# Changing a nanobody against an XRE family transcriptional regulator

The target was an XRE family transcriptional regulator, or possibly one domain of it, and the binder was a nanobody.

Target sequence: MDKDLAHRNILSRFYQALDDLIAKKIIRGVNTYCRLYGIDRRNLTKQREDLSRSIFDVSWLVPLVSVYNISATWLLTGTGEMYT

Starting nanobody: EVQLVESGGGLVQPGGSLRLSCAASGRIGLGMILAWFRQAPGQEREFVAGITLFFGVKLYADSVRGRFTNSRDNSKNTLYLQMNSLRAEDTAVYYCAAIINPPDIEDGLYSATDYWGQGTLVTVSS

Co-folded model of the target and the binder:
């Protein structure tokens, strides 16, 4: 796996987890996540539109793991279950 | 359940300073925003300042930027508002607020507040 694919796969899993939290009504939407954790909504949207871009901040991942029980191993590697 | 108790309001002269406190108790989680709002007579409540609990990002209304400083004592779950260079237009009841799951609309903070304190009156008058 090249590093560009690893980058895109991690981001793909980030958005998958965010979408799942919204679908389960754990958070109300993308802007809710951005407001709670100090993320520029426009950057989060632009990164989603082109996963190869580098406007992602690694701190975007941290609340998924610390607050919402998303597996860090799954998020970084795709192995195991999404939730811990 | 979150309980919020404000203190520190009073009468102060223009140019003076005052420090408000908000003791937060109950189920305080890192996925929250704690904030100050104010309401002058005949006006709607307006956002003053906030702090996100996970990363400590501080937010300020333009009308108070540079004059007010908001901070948090994590060990006591206490939110502070240091108000300097006070003006007559700062006269209002100040409310502490907790926002757990803000709506997905951009201007939602003032309408999204889940818990309010009782308010503390600040009067700026000579």
């Amino acid at each position: 796996m090249d590093k560009d694919l690893a980058h895109r796969n991690i981001l793909s899993r980030f958005y998958q987890a965010l979408d799942d939290l919204i679908a389960k009504k754990i958070i109300r939407g993308v802007n809710t996540y951005c407001r709670l954790y100090g993320i520029d909504r426009r950057n989060l949207t632009k990164q989603r539109e082109d996963l190869s871009r580098s406007i992602f901040d690694v701190s975007w991942l941290v609340p998924l793991v610390s607050v919402y029980n998303i597996s860090a191993t799954w998020l970084l590697t795709g192995t195991g279950e999404m939730y811990t | 359940e979150v309980q919020l108790v404000e203190s520190g309001g009073g009468l102060v002269q223009p140019g003076g300073s005052l420090r408000l406190s908000c003791a937060a108790s109950g189920r305080i989680g890192l996925g929250m925003i704690l904030a100050w709002f104010r309401q002058a007579p005949g006006q709607e409540r307006e956002f003053v300042a906030g702090i996100t609990l996970f990363f400590g990002v501080k937010l300020y209304a333009d009308s108070v930027r540079g004059r007010f400083t908001n901070s948090r004592d994590n060990s006591k779950n206490t939110l502070y508002l240091q108000m300097n260079s006070l003006r007559a237009e700062d006269t209002a009841v100040y409310y502490c607020a907790a926002i757990i799951n803000p709506p997905d609309i951009e201007d939602g903070l003032y309408s999204a507040t889940d818990y309010w304190g009782q308010g503390t009156l600040v009067t700026v008058s000579s």

The site included a helical stretch of the target around Thr32, Arg35, Leu36 and Tyr37, with the loop residue Arg28 nearby and a largely nonpolar patch at Val62, Pro63 and Val67. The nanobody reached it mainly through its CDR2 and CDR3 loops. Numbering is sequential along each chain and follows no antibody scheme.

All structures and binding outcomes here were model predictions, and experiments might show otherwise. Each round changed the parent sequence, meaning the best design up to that point.

## Round 1: V57N

The binder's Val57, in CDR2, only grazed the target's Gly38. Placed in the parent sequence, V57N shifted predicted binding favorably and was kept. Asn57 packed against Gly38, and the binder's Pro102 gained contact with the target's Arg35. A polar amide may have suited the exposed backbone around glycine better than valine did.

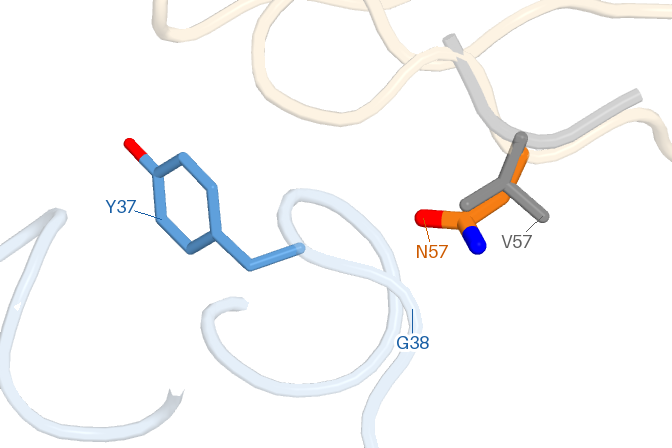
V57N beside the target's Tyr37 and Gly38, with the old side chain gray, the new one orange and target residues blue. Here and below, any dashes link polar atoms that lie close in one sampled model; the text follows the consensus of the predictions, so the two can differ.

## Round 2: I33P

Ile33, in CDR1, rested against the target's Leu36. I33P yielded a binder predicted to grip far less firmly than the parent sequence, and was dropped. No reliable pose emerged. Proline restricts the backbone and lacks an amide hydrogen, so it may have distorted the binder.

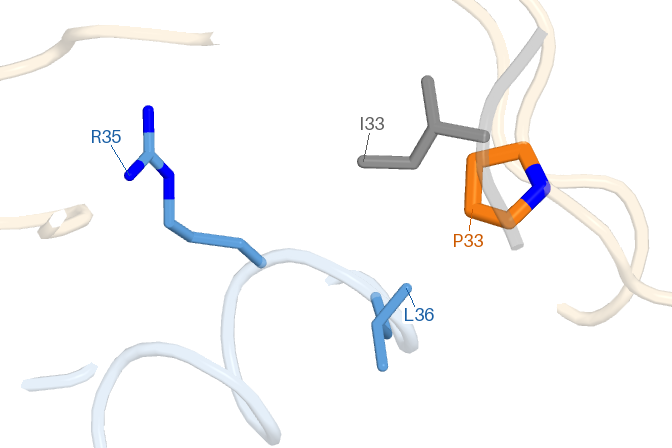
I33P laid onto the earlier pose, near the target's Arg35 and Leu36.

## Round 3: P103Y

The backbone of Pro103, in CDR3, hydrogen-bonded to the target's Arg35. Under P103Y, predicted binding was far worse, and the parent sequence stayed. The model could not place this variant with confidence, leaving no contacts to explain the loss.

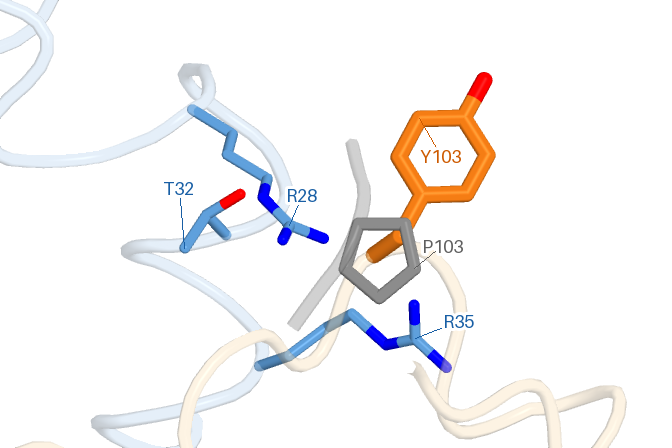
P103Y laid onto the earlier pose, near the target's Arg28, Thr32 and Arg35.

## Round 4: I105V+E106D

In CDR3, Ile105 made a backbone hydrogen bond to the target's Arg35, while Glu106 brushed Asn31 and Arg35. The binder bearing I105V+E106D outperformed the parent sequence in the predictions and replaced it. Val105 kept the hydrogen bond, and Asp106 formed a salt bridge with the target's Arg41. That charge pair plausibly helped, although neither change was tested alone.

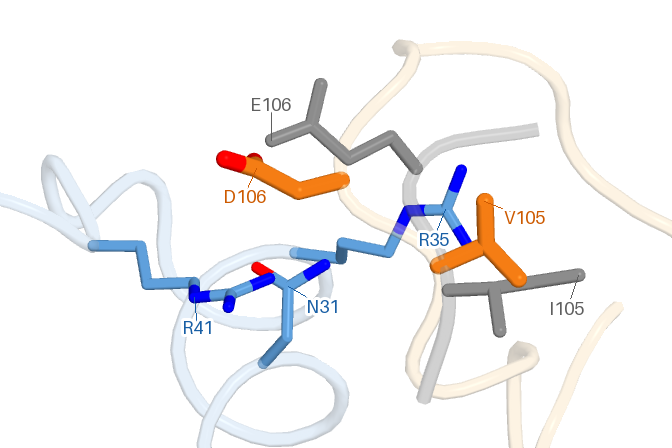
I105V+E106D with the target's Asn31, Arg35 and Arg41.

## Round 5: T52V

Thr52, in CDR2, packed against the target's Leu36. T52V amounted to a large downgrade in predicted binding and was set aside. Val52 lay against the target's Tyr37 instead. Valine resembles threonine in shape but lacks its hydroxyl, which may have mattered in this pose.

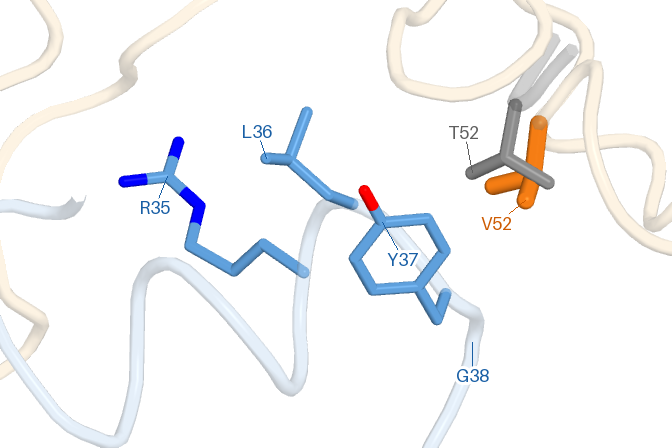
T52V with the target's Arg35, Leu36, Tyr37 and Gly38.

## Round 6: T52V+P103Y

This pair replaced Thr52, next to the target's Leu36, and Pro103, whose backbone bonded to Arg35. Together the changes left predicted binding about where it was, so the parent sequence remained.

The pose nevertheless moved. Val52 contacted Leu36, while Tyr103 lay on the target's Lys25, Ile27 and Arg28, making a backbone-to-backbone hydrogen bond with Arg28. The binder's Asn101 lost its hydrogen bonds and packing with Arg28, but Asp104 gained a salt bridge there, and Asn57 bonded to the backbone of Arg35. Gains and losses apparently balanced.

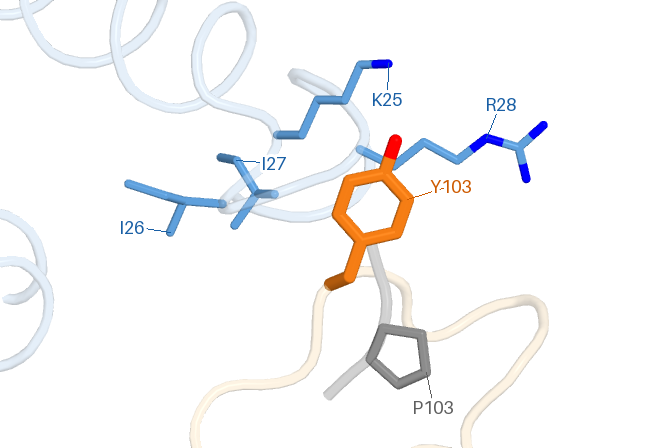
P103Y with the target's Lys25, Ile26, Ile27 and Arg28, the old binder laid onto the new pose.

## Round 7: P103Y

Pro103, with its backbone bond to the target's Arg35, was again changed alone, now with Val105 and Asp106 present. The resulting binder was predicted to grip less firmly than the parent sequence and was not kept. In a shifted pose, Tyr103 lay along the target's Lys25 to Arg28, and Asp104 again took over from Asn101 at Arg28. Comparison with round 6 suggested that this arrangement favored valine over threonine at position 52.

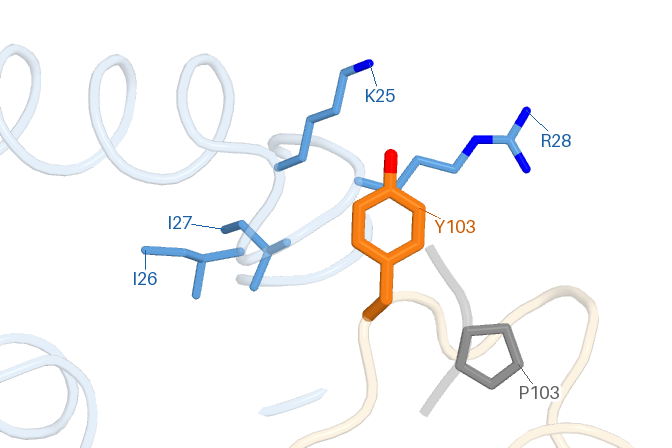
P103Y with the target's Lys25 through Arg28, the old binder laid onto the new pose.

## Round 8: F54L+P102V

Phe54, in CDR2, covered the target's Tyr37, Val62, Pro63, Ser66 and Val67. Pro102, in CDR3, packed against Thr32, Arg35 and Leu36 and bonded to Thr32 through its backbone. Under F54L+P102V, predicted binding was much worse, and the pair was discarded. No dependable pose was found, perhaps because both loops were disturbed at once.

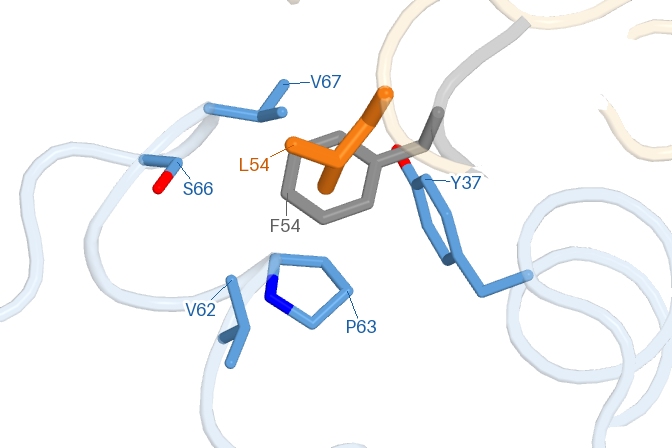
F54L with the target's Tyr37, Val62, Pro63, Ser66 and Val67.

## Round 9: G31Y+F55I+P103Q

Gly31, in CDR1, lightly touched the target's Leu36, Tyr37 and Val67. Phe55, in CDR2, sat against Tyr37, Ser59 and Pro63, and Pro103 bonded to Arg35. The binder bearing all three changes fell far short of the parent sequence in the predictions and was dropped. Its placement was uncertain. Crowding at position 31 or loss of the ring at 55 could have contributed, but neither was isolated.

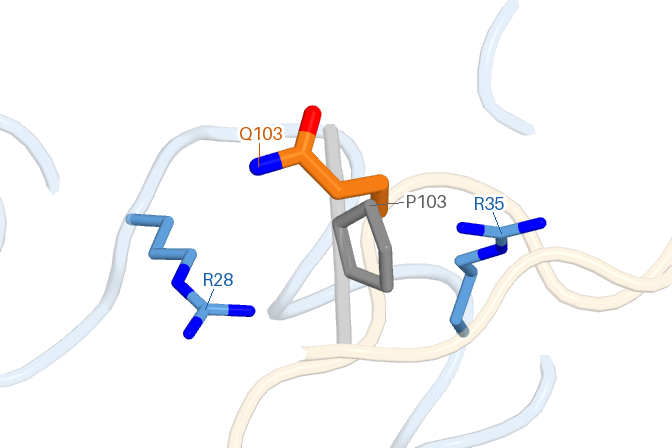
P103Q laid onto the earlier pose, near the target's Arg28 and Arg35.

## Round 10: N101P+D107P+Y110F

In CDR3, Asn101 packed on the target's Ile27 and Arg28 and hydrogen-bonded with Arg28. Asp107 skimmed Arg35, and Tyr110 had no lasting target contact. The combination was a steep downgrade in predicted binding and went no further. No credible pose resulted. Proline cannot donate hydrogen bonds as asparagine does, and the added prolines may also have bent the loop.

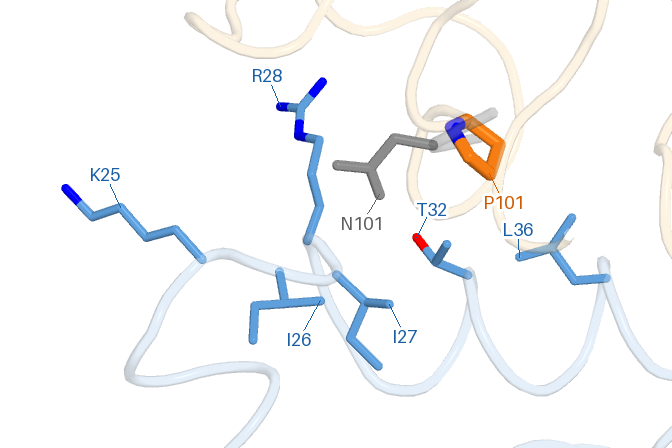
N101P with the target's Lys25 through Arg28, Thr32 and Leu36.

## Round 11: F54L

Phe54 spanned the target's Tyr37 and the patch from Val62 to Val67. Placed alone in the parent sequence, F54L shifted predicted binding sharply for the worse and was not retained. Leu54 reached only Tyr37 and Pro63, although the binder's Phe55 picked up Val62. In this background, the smaller side chain probably left too much of the patch uncovered.

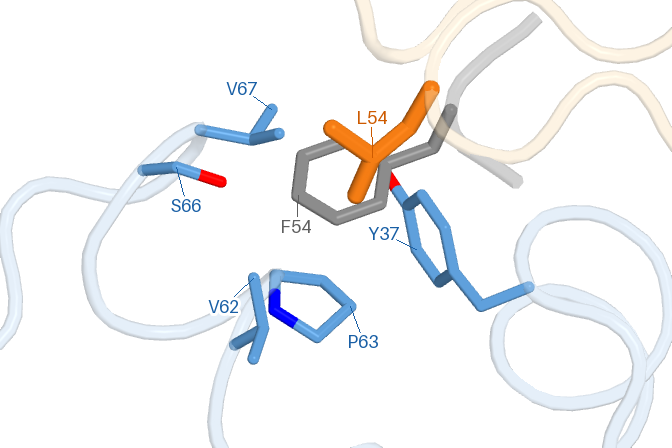
F54L with the target's Tyr37, Val62, Pro63, Ser66 and Val67.

## Round 12: P102V

Pro102 nestled against the target's Thr32, Arg35 and Leu36. P102V yielded a binder with a weaker predicted grip than the parent sequence, so proline stayed. Val102 kept the backbone bond to Thr32 but no longer packed against it. The binder's Asn101 lost part of its hold on Arg28, and Ile33 left Leu36. The proline ring may have held CDR3 in a shape that supported those contacts.

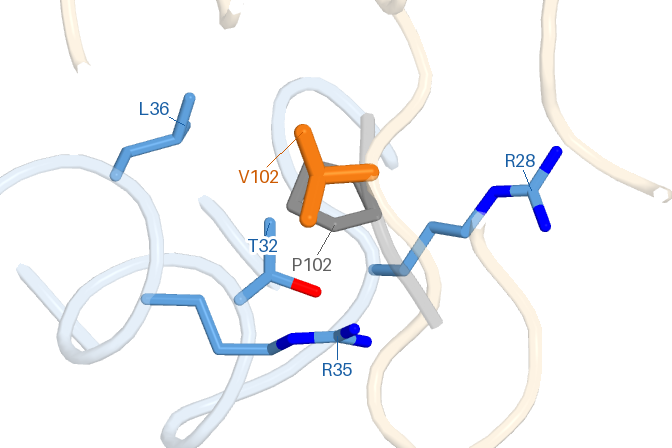
P102V with the target's Arg28, Thr32, Arg35 and Leu36.

## Round 13: M32V+P102W+D106W

Met32, in CDR1, made only glancing contact with the target's Leu36. Pro102 sat against Thr32, Arg35 and Leu36, and Asp106 paired with Arg41. Under these changes, predicted binding was far worse, and none was kept. The model settled on no pose. Tryptophan bulk and the lost negative charge were both plausible causes.

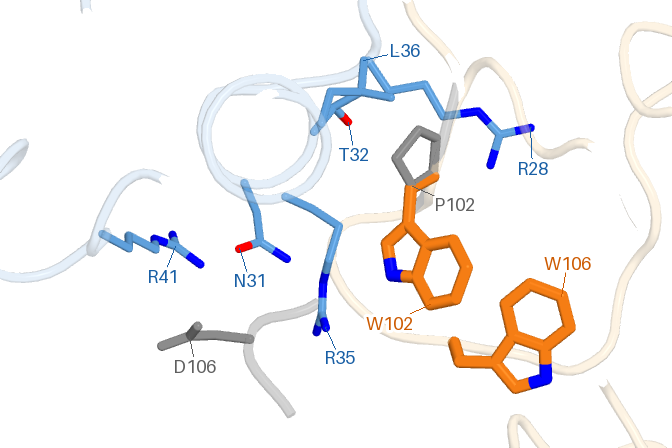
P102W+D106W with the target's Arg28, Asn31, Thr32, Arg35, Leu36 and Arg41.

## Round 14: T52V+F54L+P103Y

Thr52 touched the target's Leu36, Phe54 covered the patch beside Tyr37, and Pro103 bonded to Arg35. The binder bearing T52V+F54L+P103Y outperformed the parent sequence in the predictions and became the new parent.

The pose shifted. Val52 packed against Leu36 and Tyr37, Leu54 against Tyr37, Val62 and Pro63, and Phe55 gained Val62. Tyr103 lay on Lys25, Ile27 and Arg28 and bonded to the Arg28 backbone, while Asn101 lost its contacts there. Asn57 bonded to the backbone of Arg35.

Each change alone had lowered predicted binding. Only F54L separated this design from round 6, suggesting that the smaller leucine fitted better once Val52 and Tyr103 were present and the binder had moved.

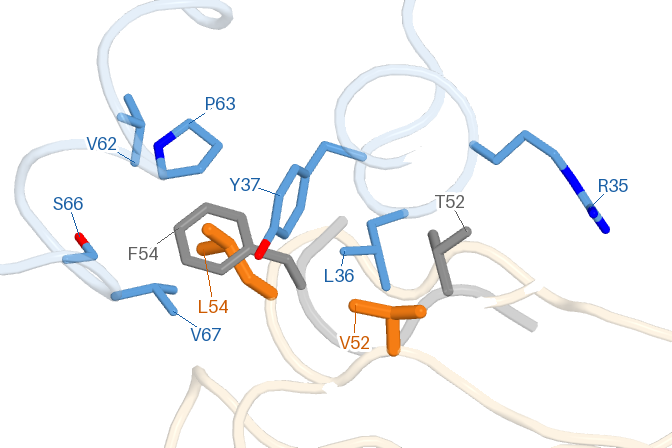
T52V+F54L with the target's Arg35, Leu36, Tyr37, Val62, Pro63, Ser66 and Val67.

## Round 15: I100V+T113V

Neither Ile100 nor Thr113, both in CDR3, touched the target consistently. I100V+T113V was about neutral for predicted binding, and the parent sequence stood. The binder's Pro102 gained contact with the target's Leu36, but both valines stayed clear of the interface, which probably explained the lack of effect.

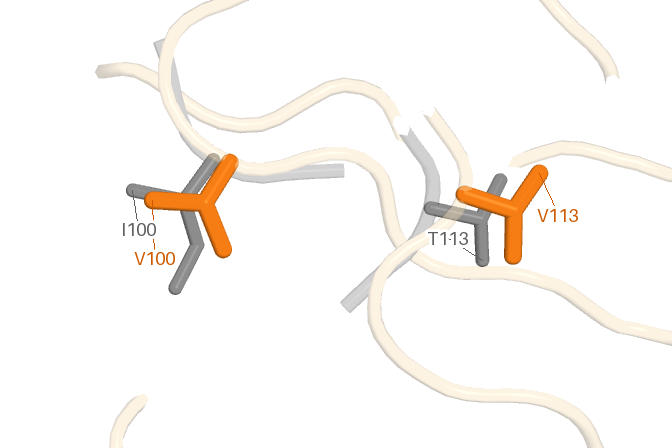
I100V+T113V, with no target residue close enough to be drawn.

## Round 16: L54K+Y103N+D104W

Leu54 packed against the target's Tyr37, Val62 and Pro63, Tyr103 lay on Lys25, Ile27 and Arg28, and Asp104 formed a salt bridge with Arg28. Replacing all three shifted predicted binding very unfavorably, and the variant was discarded. No trustworthy pose remained. A charge facing a nonpolar patch, a missing aromatic ring and a lost acid could each have contributed.

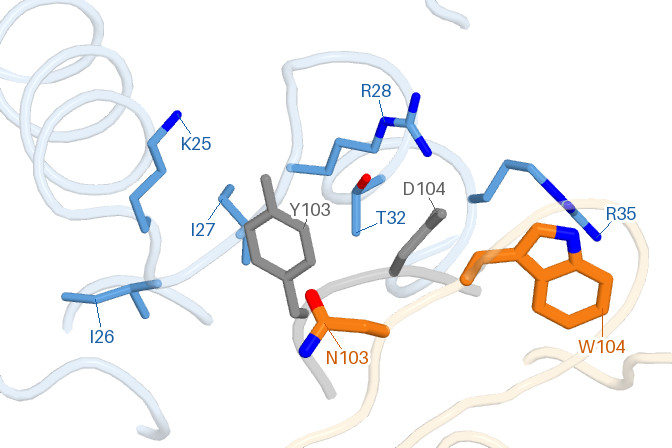
Y103N+D104W laid onto the earlier pose, near the target's Lys25 through Arg28, Thr32 and Arg35.

## The final design and what the target wants

The best design came from round 14 and carried T52V+F54L+V57N+P103Y+I105V+E106D. It was predicted to bind far better than the starting nanobody, with a confidently modelled interface.

Final nanobody: EVQLVESGGGLVQPGGSLRLSCAASGRIGLGMILAWFRQAPGQEREFVAGIVLLFGNKLYADSVRGRFTNSRDNSKNTLYLQMNSLRAEDTAVYYCAAIINPYDVDDGLYSATDYWGQGTLVTVSS

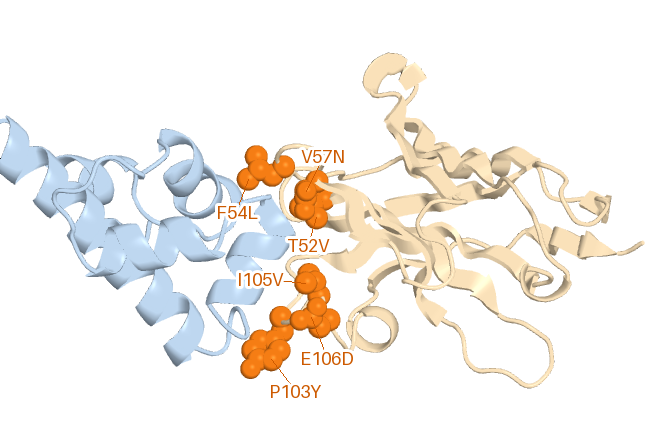
The final complex, with the target pale blue, the binder pale orange and side chains that differ from the start as orange spheres.

The predictions favored nonpolar cover for the target's Leu36, Tyr37, Val62 and Pro63, supplied by the binder's Ile33, Val52, Leu54, Phe55 and Val105. At the target's Lys25 to Arg28 loop, they favored the aromatic Tyr103 with its backbone hydrogen bond, but only alongside Val52 and Leu54. Without that combination, Thr52, Phe54 and Pro103 did better.

The target's arginines were met by polar groups. In the final model, Asp104 paired with Arg28, Asp106 paired with Arg35 rather than its earlier partner Arg41, and the amide of Asn57 bonded to the Arg35 backbone.

The predictions disfavored proline at binder position 33 and valine in place of Pro102. More tentatively, since they came only in combinations, they argued against further prolines in CDR3, lysine at 54, and tryptophan at 102 or in place of the interface aspartates.